# VHH design rounds against 2-iminobutanoate/2-iminopropanoate deaminase

Target, 2-iminobutanoate/2-iminopropanoate deaminase from *Acetobacter*: MAHTRLRPFNTKDTYPEQELDNDLCQAVITQNTIYLRGQVPQDLDTRENVGVGDPAAQAEKVMDNIELLLSEADAKLTDICKVTVYLTDIRYREATYRVLGRRMKGVFPVFTGLVVVALARPEWLIEVDVIAERE

Starting nanobody, numbered sequentially along the chain: QVQLVESGGGLVQAGGSLRLSCAASGFTGSITRMAWYRQAPGKEREWVAAIYIRAGILRYADSVKGRFTISRDNAKNTVYLQMNSLKPEDTAVYYCNVAYFPSRTSVEEYWGQGTQVTVSA

The two are predicted to dock like this:
Amino acid sequence: MAHTRLRPFNTKDTYPEQELDNDLCQAVITQNTIYLRGQVPQDLDTRENVGVGDPAAQAEKVMDNIELLLSEADAKLTDICKVTVYLTDIRYREATYRVLGRRMKGVFPVFTGLVVVALARPEWLIEVDVIAERE
Amino acid sequence: QVQLVESGGGLVQAGGSLRLSCAASGFTGSITRMAWYRQAPGKEREWVAAIYIRAGILRYADSVKGRFTISRDNAKNTVYLQMNSLKPEDTAVYYCNVAYFPSRTSVEEYWGQGTQVTVSA
């Protein structure tokens, strides 16, 4: 396999309620590029949903997950290049963006924000994609 | 050769303490995460605590917060789990887990053999 895969899992084991059989992972690393799975406000180790009903708390958890995965990939928040944010309601935008802006102060990522009809679980109000580049 | 050797398990009375150690050797690249997991008989393996090396972040499962402390020594080759106020439900085999980059494009995950912790009521 030419690429490194961090935290591989199958959806039948992690999300049995979805009744899907998909092999995924939390990150793919090529030479210097790190692709994170879209991060949701769910704990990476316990799978517990965090901050239900609270977009700011969810954004904090999402950024915690991003930082932990980048650390596991031997990278830092300052290695982030591209961020895409998915919201389920435009009214969550400012609370979400305040958290992301604070957590990524000085990083200067390229940034896209979108409102979508739904995410994979109704309790997830936000999801964030990240592409990073290591030195 | 990468090796992880756990030690410090044993039998202890409820309310007591144990300190687990995991000595890591044979690494020629970057260790990015060191963690403890546990598995009780008939149950799935569960995460207990982790150190995320580059971020400098310590994490704990809710069931052990305030009672367990993960740490790493100055040599950065040994991770510890200080377990205080032990309860019978903490009884399990405890496993050390390390994420390691031998090169920039490969990651390997290593598990120790496990050390038994038994907490009697």
């Amino acid at each position: 396999m030419a690429h490194t895969r961090l935290r591989p899992f199958n959806t039948k084991d992690t999300y049995p309620e979805q009744e899907l059989d998909n092999d995924l992972c939390q990150a793919v690393i090529t030479q210097n590029t790190i692709y994170l799975r879209g991060q949701v406000p769910q704990d990476l180790d316990t799978r517990e949903n965090v901050g239900v009903g609270d977009p700011a708390a969810q954004a904090e958890k999402v950024m915690d997950n991003i930082e932990l995965l980048l650390s596991e990939a031997d990278a830092k928040l300052t290695d982030i290049c591209k961020v895409t944010v998915y919201l389920t309601d435009i009214r969550y935008r400012e609370a979400t963006y305040r958290v992301l802006g604070r957590r990524m102060k000085g990083v200067f990522p390229v940034f896209t924000g979108l409102v979508v009809v739904a995410l994979a679980r109704p309790e997830w109000l936000i999801e964030v994609d990240v592409i990073a580049e290591r030195e | 050769q990468v090796q992880l050797v756990e030690s410090g398990g044993g039998l202890v009375q409820a309310g007591g303490s144990l300190r687990l150690s995991c000595a890591a050797s044979g690494f020629t690249g970057s260790i990015t995460r060191m963690a403890w997991y546990r598995q009780a008989p008939g149950k799935e393996r569960e995460w207990v605590a982790a150190i995320y090396i580059r971020a400098g972040i310590l994490r704990y499962a809710d069931s052990v917060k305030g009672r367990f402390t993960i740490s790493r020594d100055n040599a950065k080759n040994t991770v510890y789990l200080q377990m205080n106020s032990l309860k019978p439900e903490d009884t399990a085999v405890y496993y050390c887990n390390v994420a390691y980059f031998p090169s920039r494009t490969s990651v390997e995950e290593y598990w120790g053999q496990g050390t038994q912790v038994t907490v009697s009521a």

The structures and the outcomes on this page were all computed; no binding was measured.

## 1. S30Y and I57H

Round 1 tried S30Y in CDR1 together with I57H in CDR2, and predicted affinity fell, so the starting design remained the template. In it, the binder's S30 made only slight contact with the target's D74, while I57 lay against E67 and L68. The model could not place the changed complex reliably, so the new contacts are unknown. Histidine is more polar than isoleucine and may have suited L68 less well, but the two replacements were not separated.

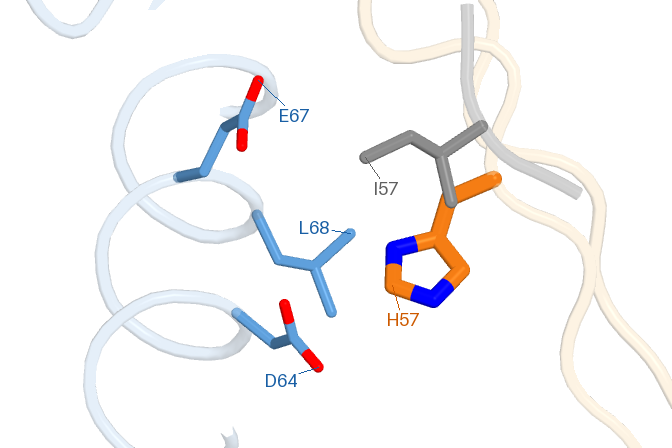
Close-up of I57H near target residues D64, E67 and L68, with the old side chain in gray, the new one in orange and the target's residues in blue. Dashes in these pictures mark polar contacts in a single prediction; some don't hold up in repeat predictions, and the text doesn't count them.

## 2. Y52E and A55I

Both replacements in this round, Y52E and A55I, fell in CDR2. Predicted affinity dropped sharply and the template did not change. Y52 had hydrogen-bonded to the target's R7 and D45 and rested on L68, while the backbone of A55 had hydrogen-bonded to S71. No trustworthy pose came back for the pair. A likely problem is that glutamate brought a negative charge towards D45 and gave up the aromatic ring over L68. The share due to the bulkier I55 is unknown.

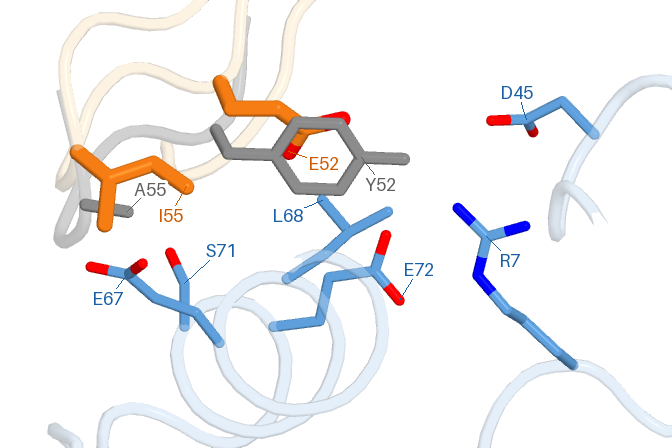
Close-up of Y52E and A55I, with target residues R7, D45, E67, L68, S71 and E72.

## 3. V107W

V107W was a single replacement in CDR3. It raised predicted affinity by a large margin and became the template. V107 had sat against the target's T4 and L6, and W107 touched the same two residues. Nearby, the binder's Y52 gained contact with S71 but lost its hydrogen bond to D45. The list of neighbors hardly changed, so the gain probably came from tryptophan's larger aromatic surface covering the same patch more fully.

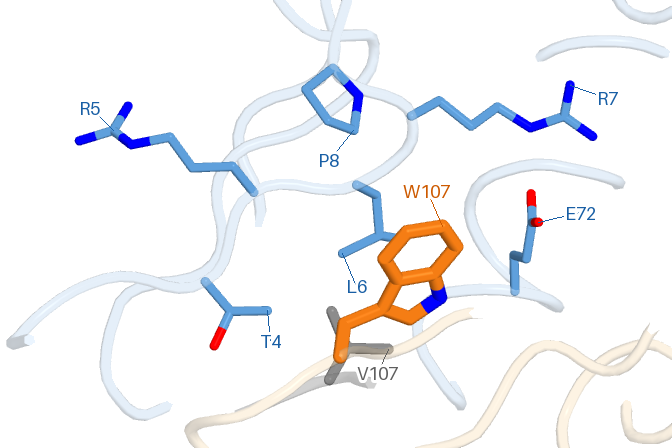
Close-up of V107W, with target residues T4, R5, L6, R7, P8 and E72.

## 4. Y52W and R59T

Round 4 paired two CDR2 replacements, Y52W and R59T; predicted affinity fell steeply, and the W107 design stayed as the template. There, Y52 hydrogen-bonded to R7 and lay on L68 and S71, while R59 formed salt bridges with the target's D43 and D45. The new complex had no dependable pose. Threonine carries no charge, so it could not have replaced those salt bridges, which may explain much of the loss. How W52 would have fared alone remains open.

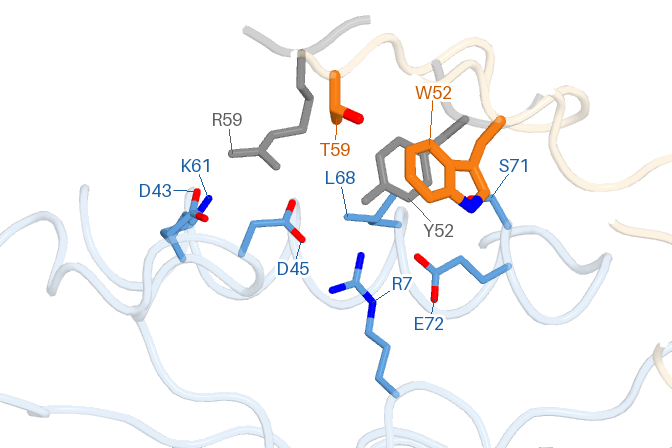
Close-up of Y52W and R59T, with target residues R7, D43, D45, K61, L68, S71 and E72.

## 5. A99T and F101Y

With A99T and F101Y, both in CDR3, predicted affinity held about level and the template was kept. Residue 99 brushed E72 before and after. Y101 still lay against the target's I29 and A73, as F101 had, and its side chain added a hydrogen bond to the backbone of E72. Meanwhile, the binder's R33 exchanged its salt bridge with E72 for one with D45. The added hydrogen bond apparently brought no net benefit, and the contacts do not show why.

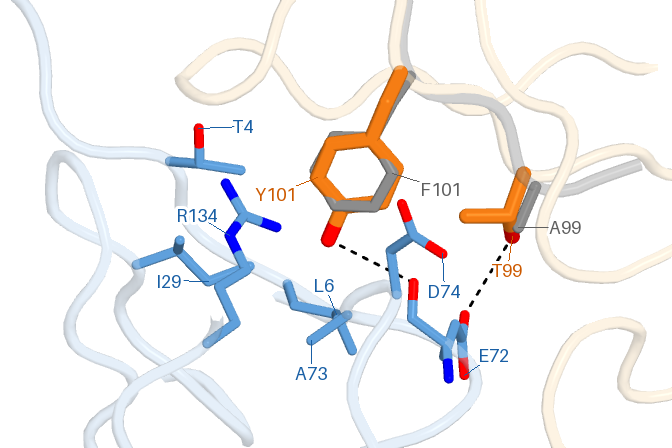
Close-up of F101Y and A99T, with target residues T4, L6, I29, E72, A73, D74 and R134.

## 6. Y52H and T105E

Y52H in CDR2 was combined with T105E in CDR3. Predicted affinity was essentially unchanged, and the template stood. H52 kept its contact with L68 but lost Y52's hydrogen bond to R7 and its contact with S71. At position 105, the backbone hydrogen bond to T4 survived. That bond does not depend on the side chain, which may be why glutamate was tolerated there. Histidine, also a polar aromatic, may have kept enough of tyrosine's character.

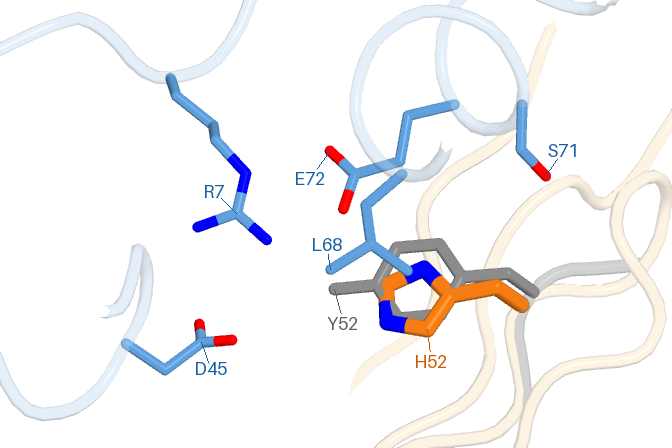
Close-up of Y52H, with target residues R7, D45, L68, S71 and E72.

## 7. Y52T and G56S

Round 7 stayed in CDR2 with Y52T and G56S, and predicted affinity fell a long way; the template was unchanged. Y52 had bonded to R7 and covered L68 and S71, whereas G56 had no lasting contact with the target. The model settled on no reliable pose. Threonine is much smaller than tyrosine and has no ring, so it probably left L68 poorly covered, although G56S was not tested apart from it.

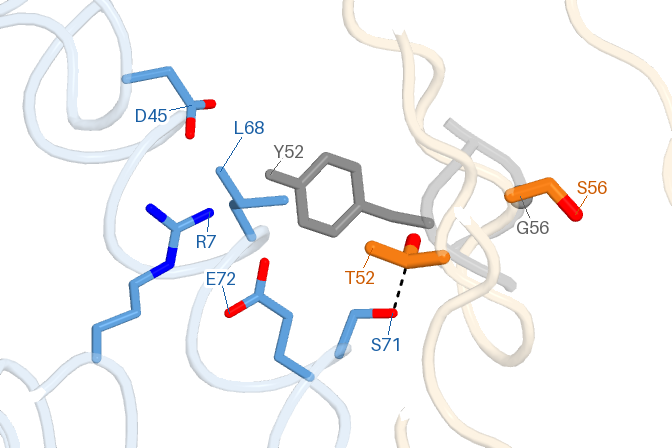
Close-up of Y52T and G56S, with target residues R7, D45, L68, S71 and E72.

## 8. S30R and S103N

This round joined S30R in CDR1 to S103N in CDR3. Predicted affinity rose, and the pair was carried into the template. S30 had only grazed the target's D74; R30 lay against it and formed a salt bridge. Residue 103 had no steady contact with the target either before or after. The visible change was therefore opposite charges meeting at D74, a plausible source of the gain, though S103N was never tried alone.

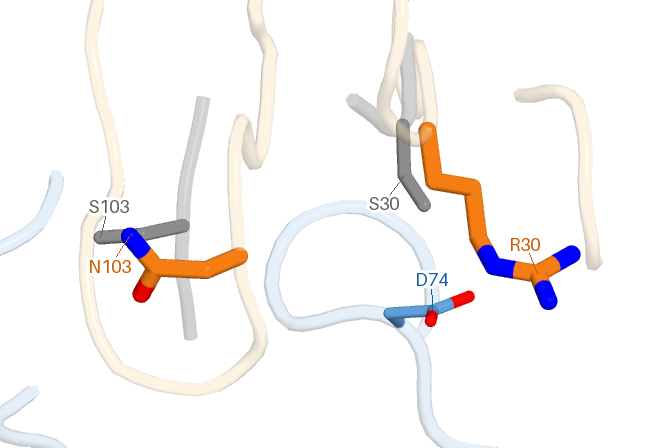
Close-up of S30R and S103N, with target residue D74.

## 9. I57R and F101L

I57R in CDR2 and F101L in CDR3 were tried together. The result was another rise in predicted affinity, and both entered the template. I57 had rested on E67 and L68. R57 still touched L68 and formed salt bridges with the target's D64 and E67, despite lying near the like-charged R103. L101 kept contact with A73 and D74 but lost I29. Y52 also regained its hydrogen bond to D45. The new salt bridges are the likeliest reason for the gain, but the effect of F101L was not isolated.

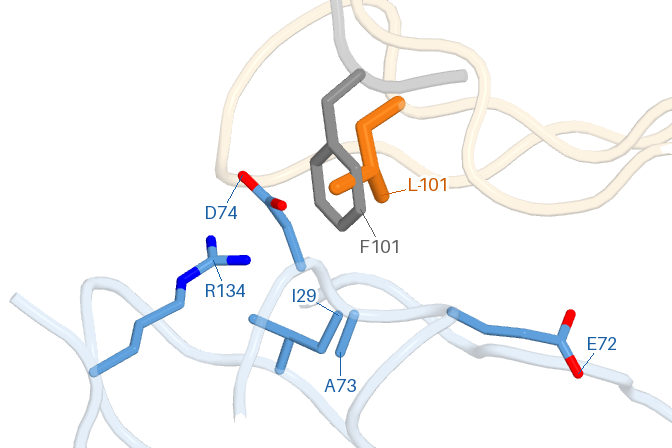
Close-up of F101L, with target residues I29, E72, A73, D74 and R134.

## 10. T32P and R54G

For T32P in CDR1 with R54G in CDR2, predicted affinity fell heavily, leaving the template from Round 9 in place. T32's side chain had hydrogen-bonded to the backbone of E72; P32 only touched that residue. R54 had formed a salt bridge with the target's D74 and a backbone hydrogen bond to S71, and G54 kept little more than a graze of S71. A55 lost its own backbone bond to S71 as well. Glycine has no side chain to pair with D74, which probably hurt, but the cost of each replacement is unknown.

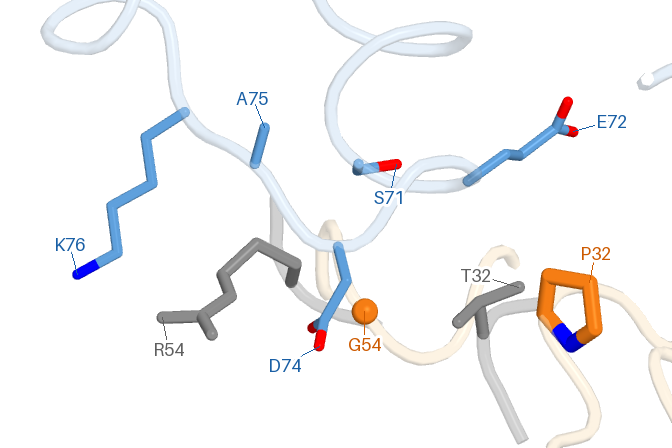
Close-up of R54G and T32P, with target residues S71, E72, D74, A75 and K76.

## 11. W107V

W107V put valine back at the CDR3 position changed in Round 3. Predicted affinity fell, and the template kept its tryptophan. W107 had lain against the target's L6 and R7, while V107 touched T4 instead. The binder's L101 also lost its contacts with A73 and D74. As a single replacement, this one can be read directly: the smaller side chain probably covered too little of the surface around L6.

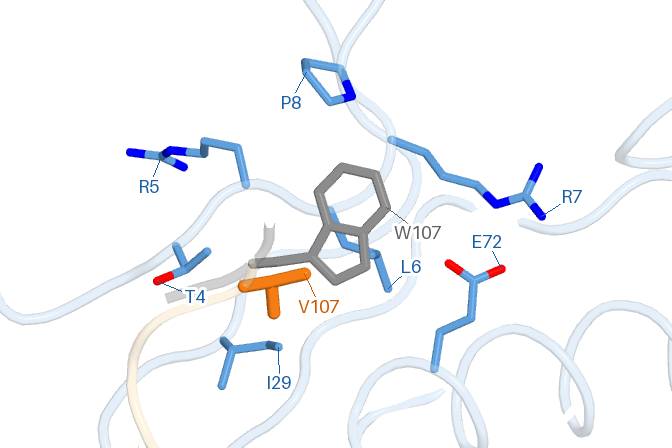
Close-up of W107V, with target residues T4, R5, L6, R7, P8, I29 and E72.

## 12. R30N and R57A

In Round 12, R30N in CDR1 accompanied R57A in CDR2; predicted affinity fell, and the template was retained. N30 replaced the salt bridge to D74 with a hydrogen bond. A57 lost both salt bridges, to D64 and E67, and only skimmed L68. Two uncharged side chains now faced an acidic part of the target, which probably explains the drop, though not how it divides between them.

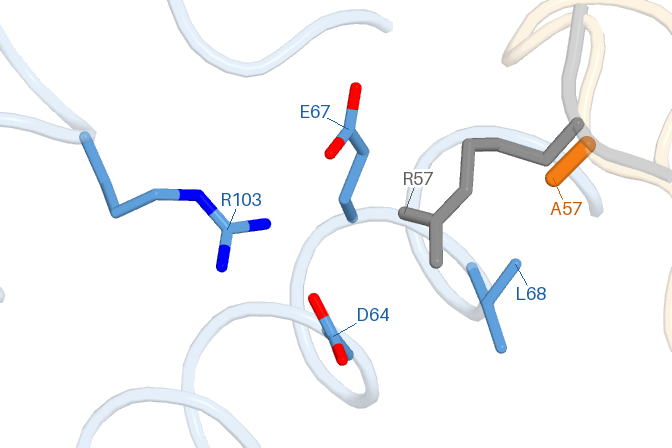
Close-up of R57A, with target residues D64, E67, L68 and R103.

## 13. T32I and R33H

Two neighbors in CDR1 changed here, T32I and R33H. Predicted affinity fell sharply, so the template remained. I32 still touched E72 but lost the hydrogen bond to its backbone. R33 had formed a salt bridge with E72, and H33 made only faint contact with R7, D45 and E72. The whole pose shifted, and Y52 lost its bond to R7. Losing polar and charged partners for E72 may have loosened this region, but the two replacements cannot be told apart.

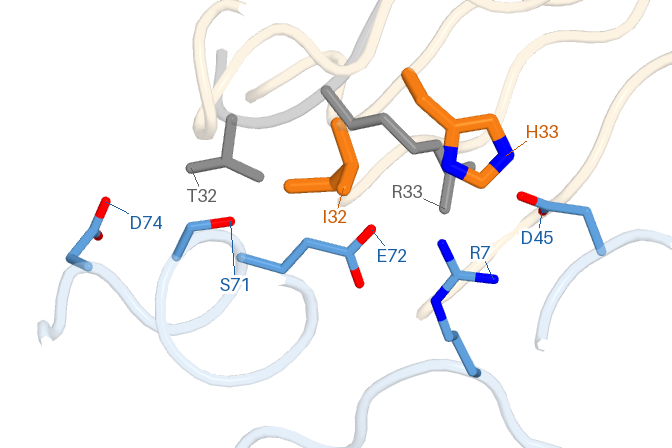
Close-up of R33H and T32I, with target residues R7, D45, S71, E72 and D74.

## 14. Y52M and R104K

Y52M in CDR2 was tested alongside R104K in CDR3, and a large fall in predicted affinity followed; the template held. M52 still covered L68 but lost the hydrogen bonds to R7 and D45. K104 kept a hydrogen bond to N32 and gained a backbone one to T4, but lost those to R134 and E135. Methionine has no group to replace tyrosine's hydroxyl, a probable part of the loss. Lysine's share is unresolved, even though it kept the positive charge.

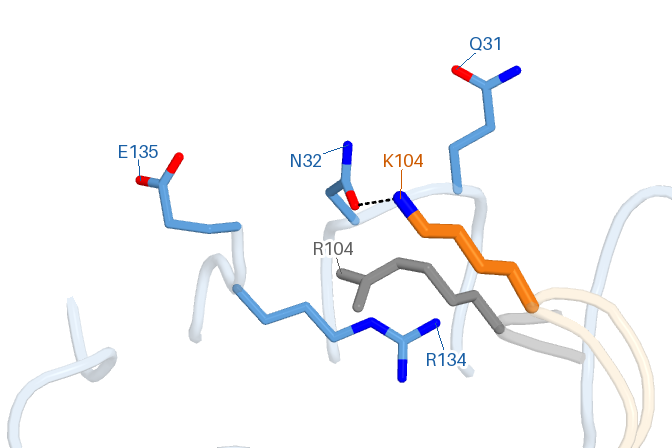
Close-up of R104K, with target residues Q31, N32, R134 and E135.

## 15. A99N

A99N, alone in CDR3, left predicted affinity about where it was, and the template was not changed. A99 had only skimmed E72, and N99 hydrogen-bonded to it. At the same time, R33 gave up its salt bridge with E72 and formed one with D45. The new bond may simply have been offset by that exchange.

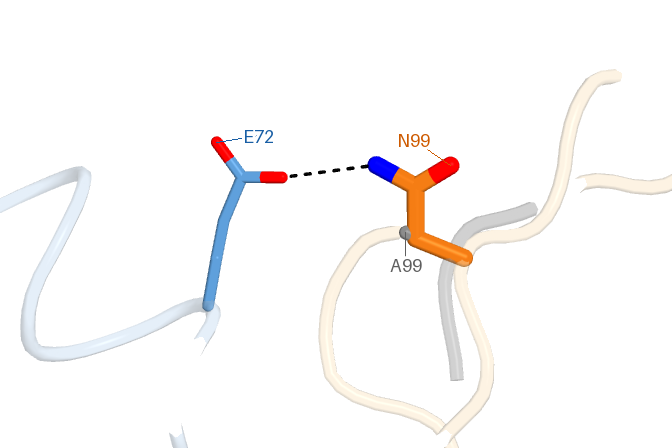
Close-up of A99N, with target residue E72.

## 16. R30Y

Round 16 made one replacement in CDR1, R30Y. Predicted affinity fell, and the template stayed. R30's salt bridge with D74 disappeared, and Y30 found no steady contact. R104 formed a salt bridge with D74 instead, while R54 lost its backbone hydrogen bond to S71. Tyrosine has no positive charge to offer D74, the simplest explanation for the loss.

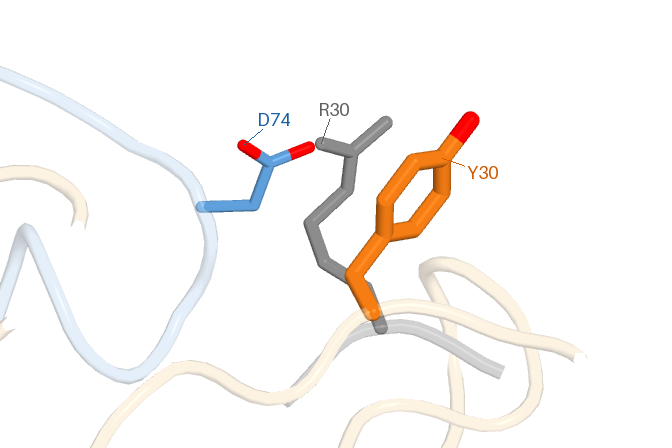
Close-up of R30Y, with target residue D74.

## Best design

The best design was the template set in Round 9, carrying S30R, I57R, F101L, S103N and V107W. Its predicted affinity was far above that of the start.

Final nanobody: QVQLVESGGGLVQAGGSLRLSCAASGFTGRITRMAWYRQAPGKEREWVAAIYIRAGRLRYADSVKGRFTISRDNAKNTVYLQMNSLKPEDTAVYYCNVAYLPNRTSWEEYWGQGTQVTVSA

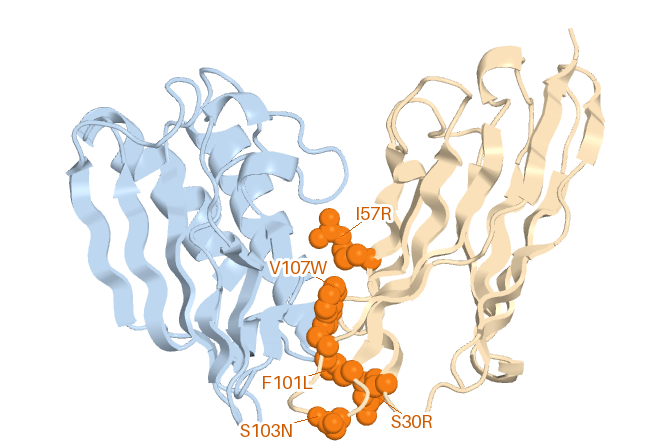
The whole final complex, with the target in pale blue, the binder in pale orange and the side chains that differ from the start as orange spheres.

## What this target wants from a binder

The predictions favor a binder that meets the target's acidic patches with arginine. The clearest case is position 30, where R30 faced D74 and its replacement by tyrosine alone cost affinity. R57, facing D64 and E67, fits the same pattern, as do R54 at D74, R59 at D43 and D45, and R33 at E72, but these were tested only in pairs.

Position 107 favors a large aromatic side chain against L6: tryptophan beat valine in both directions. Position 52 favors a polar aromatic that can cover L68 and bond near R7 and D45. Tyrosine served best and histidine was tolerated, while glutamate, tryptophan, threonine and methionine all came with large losses, each beside a second replacement.

T32, bonded to the backbone of E72, and R104, near N32, R134 and E135, are best left alone, although their own contributions were not isolated. Position 99 appears permissive. So does 105, where the contact with T4 runs through the backbone, though it was tested only alongside Y52H. What the predictions advise against is removing positive charge opposite the acidic residues, or shrinking the side chains that cover L6 and L68.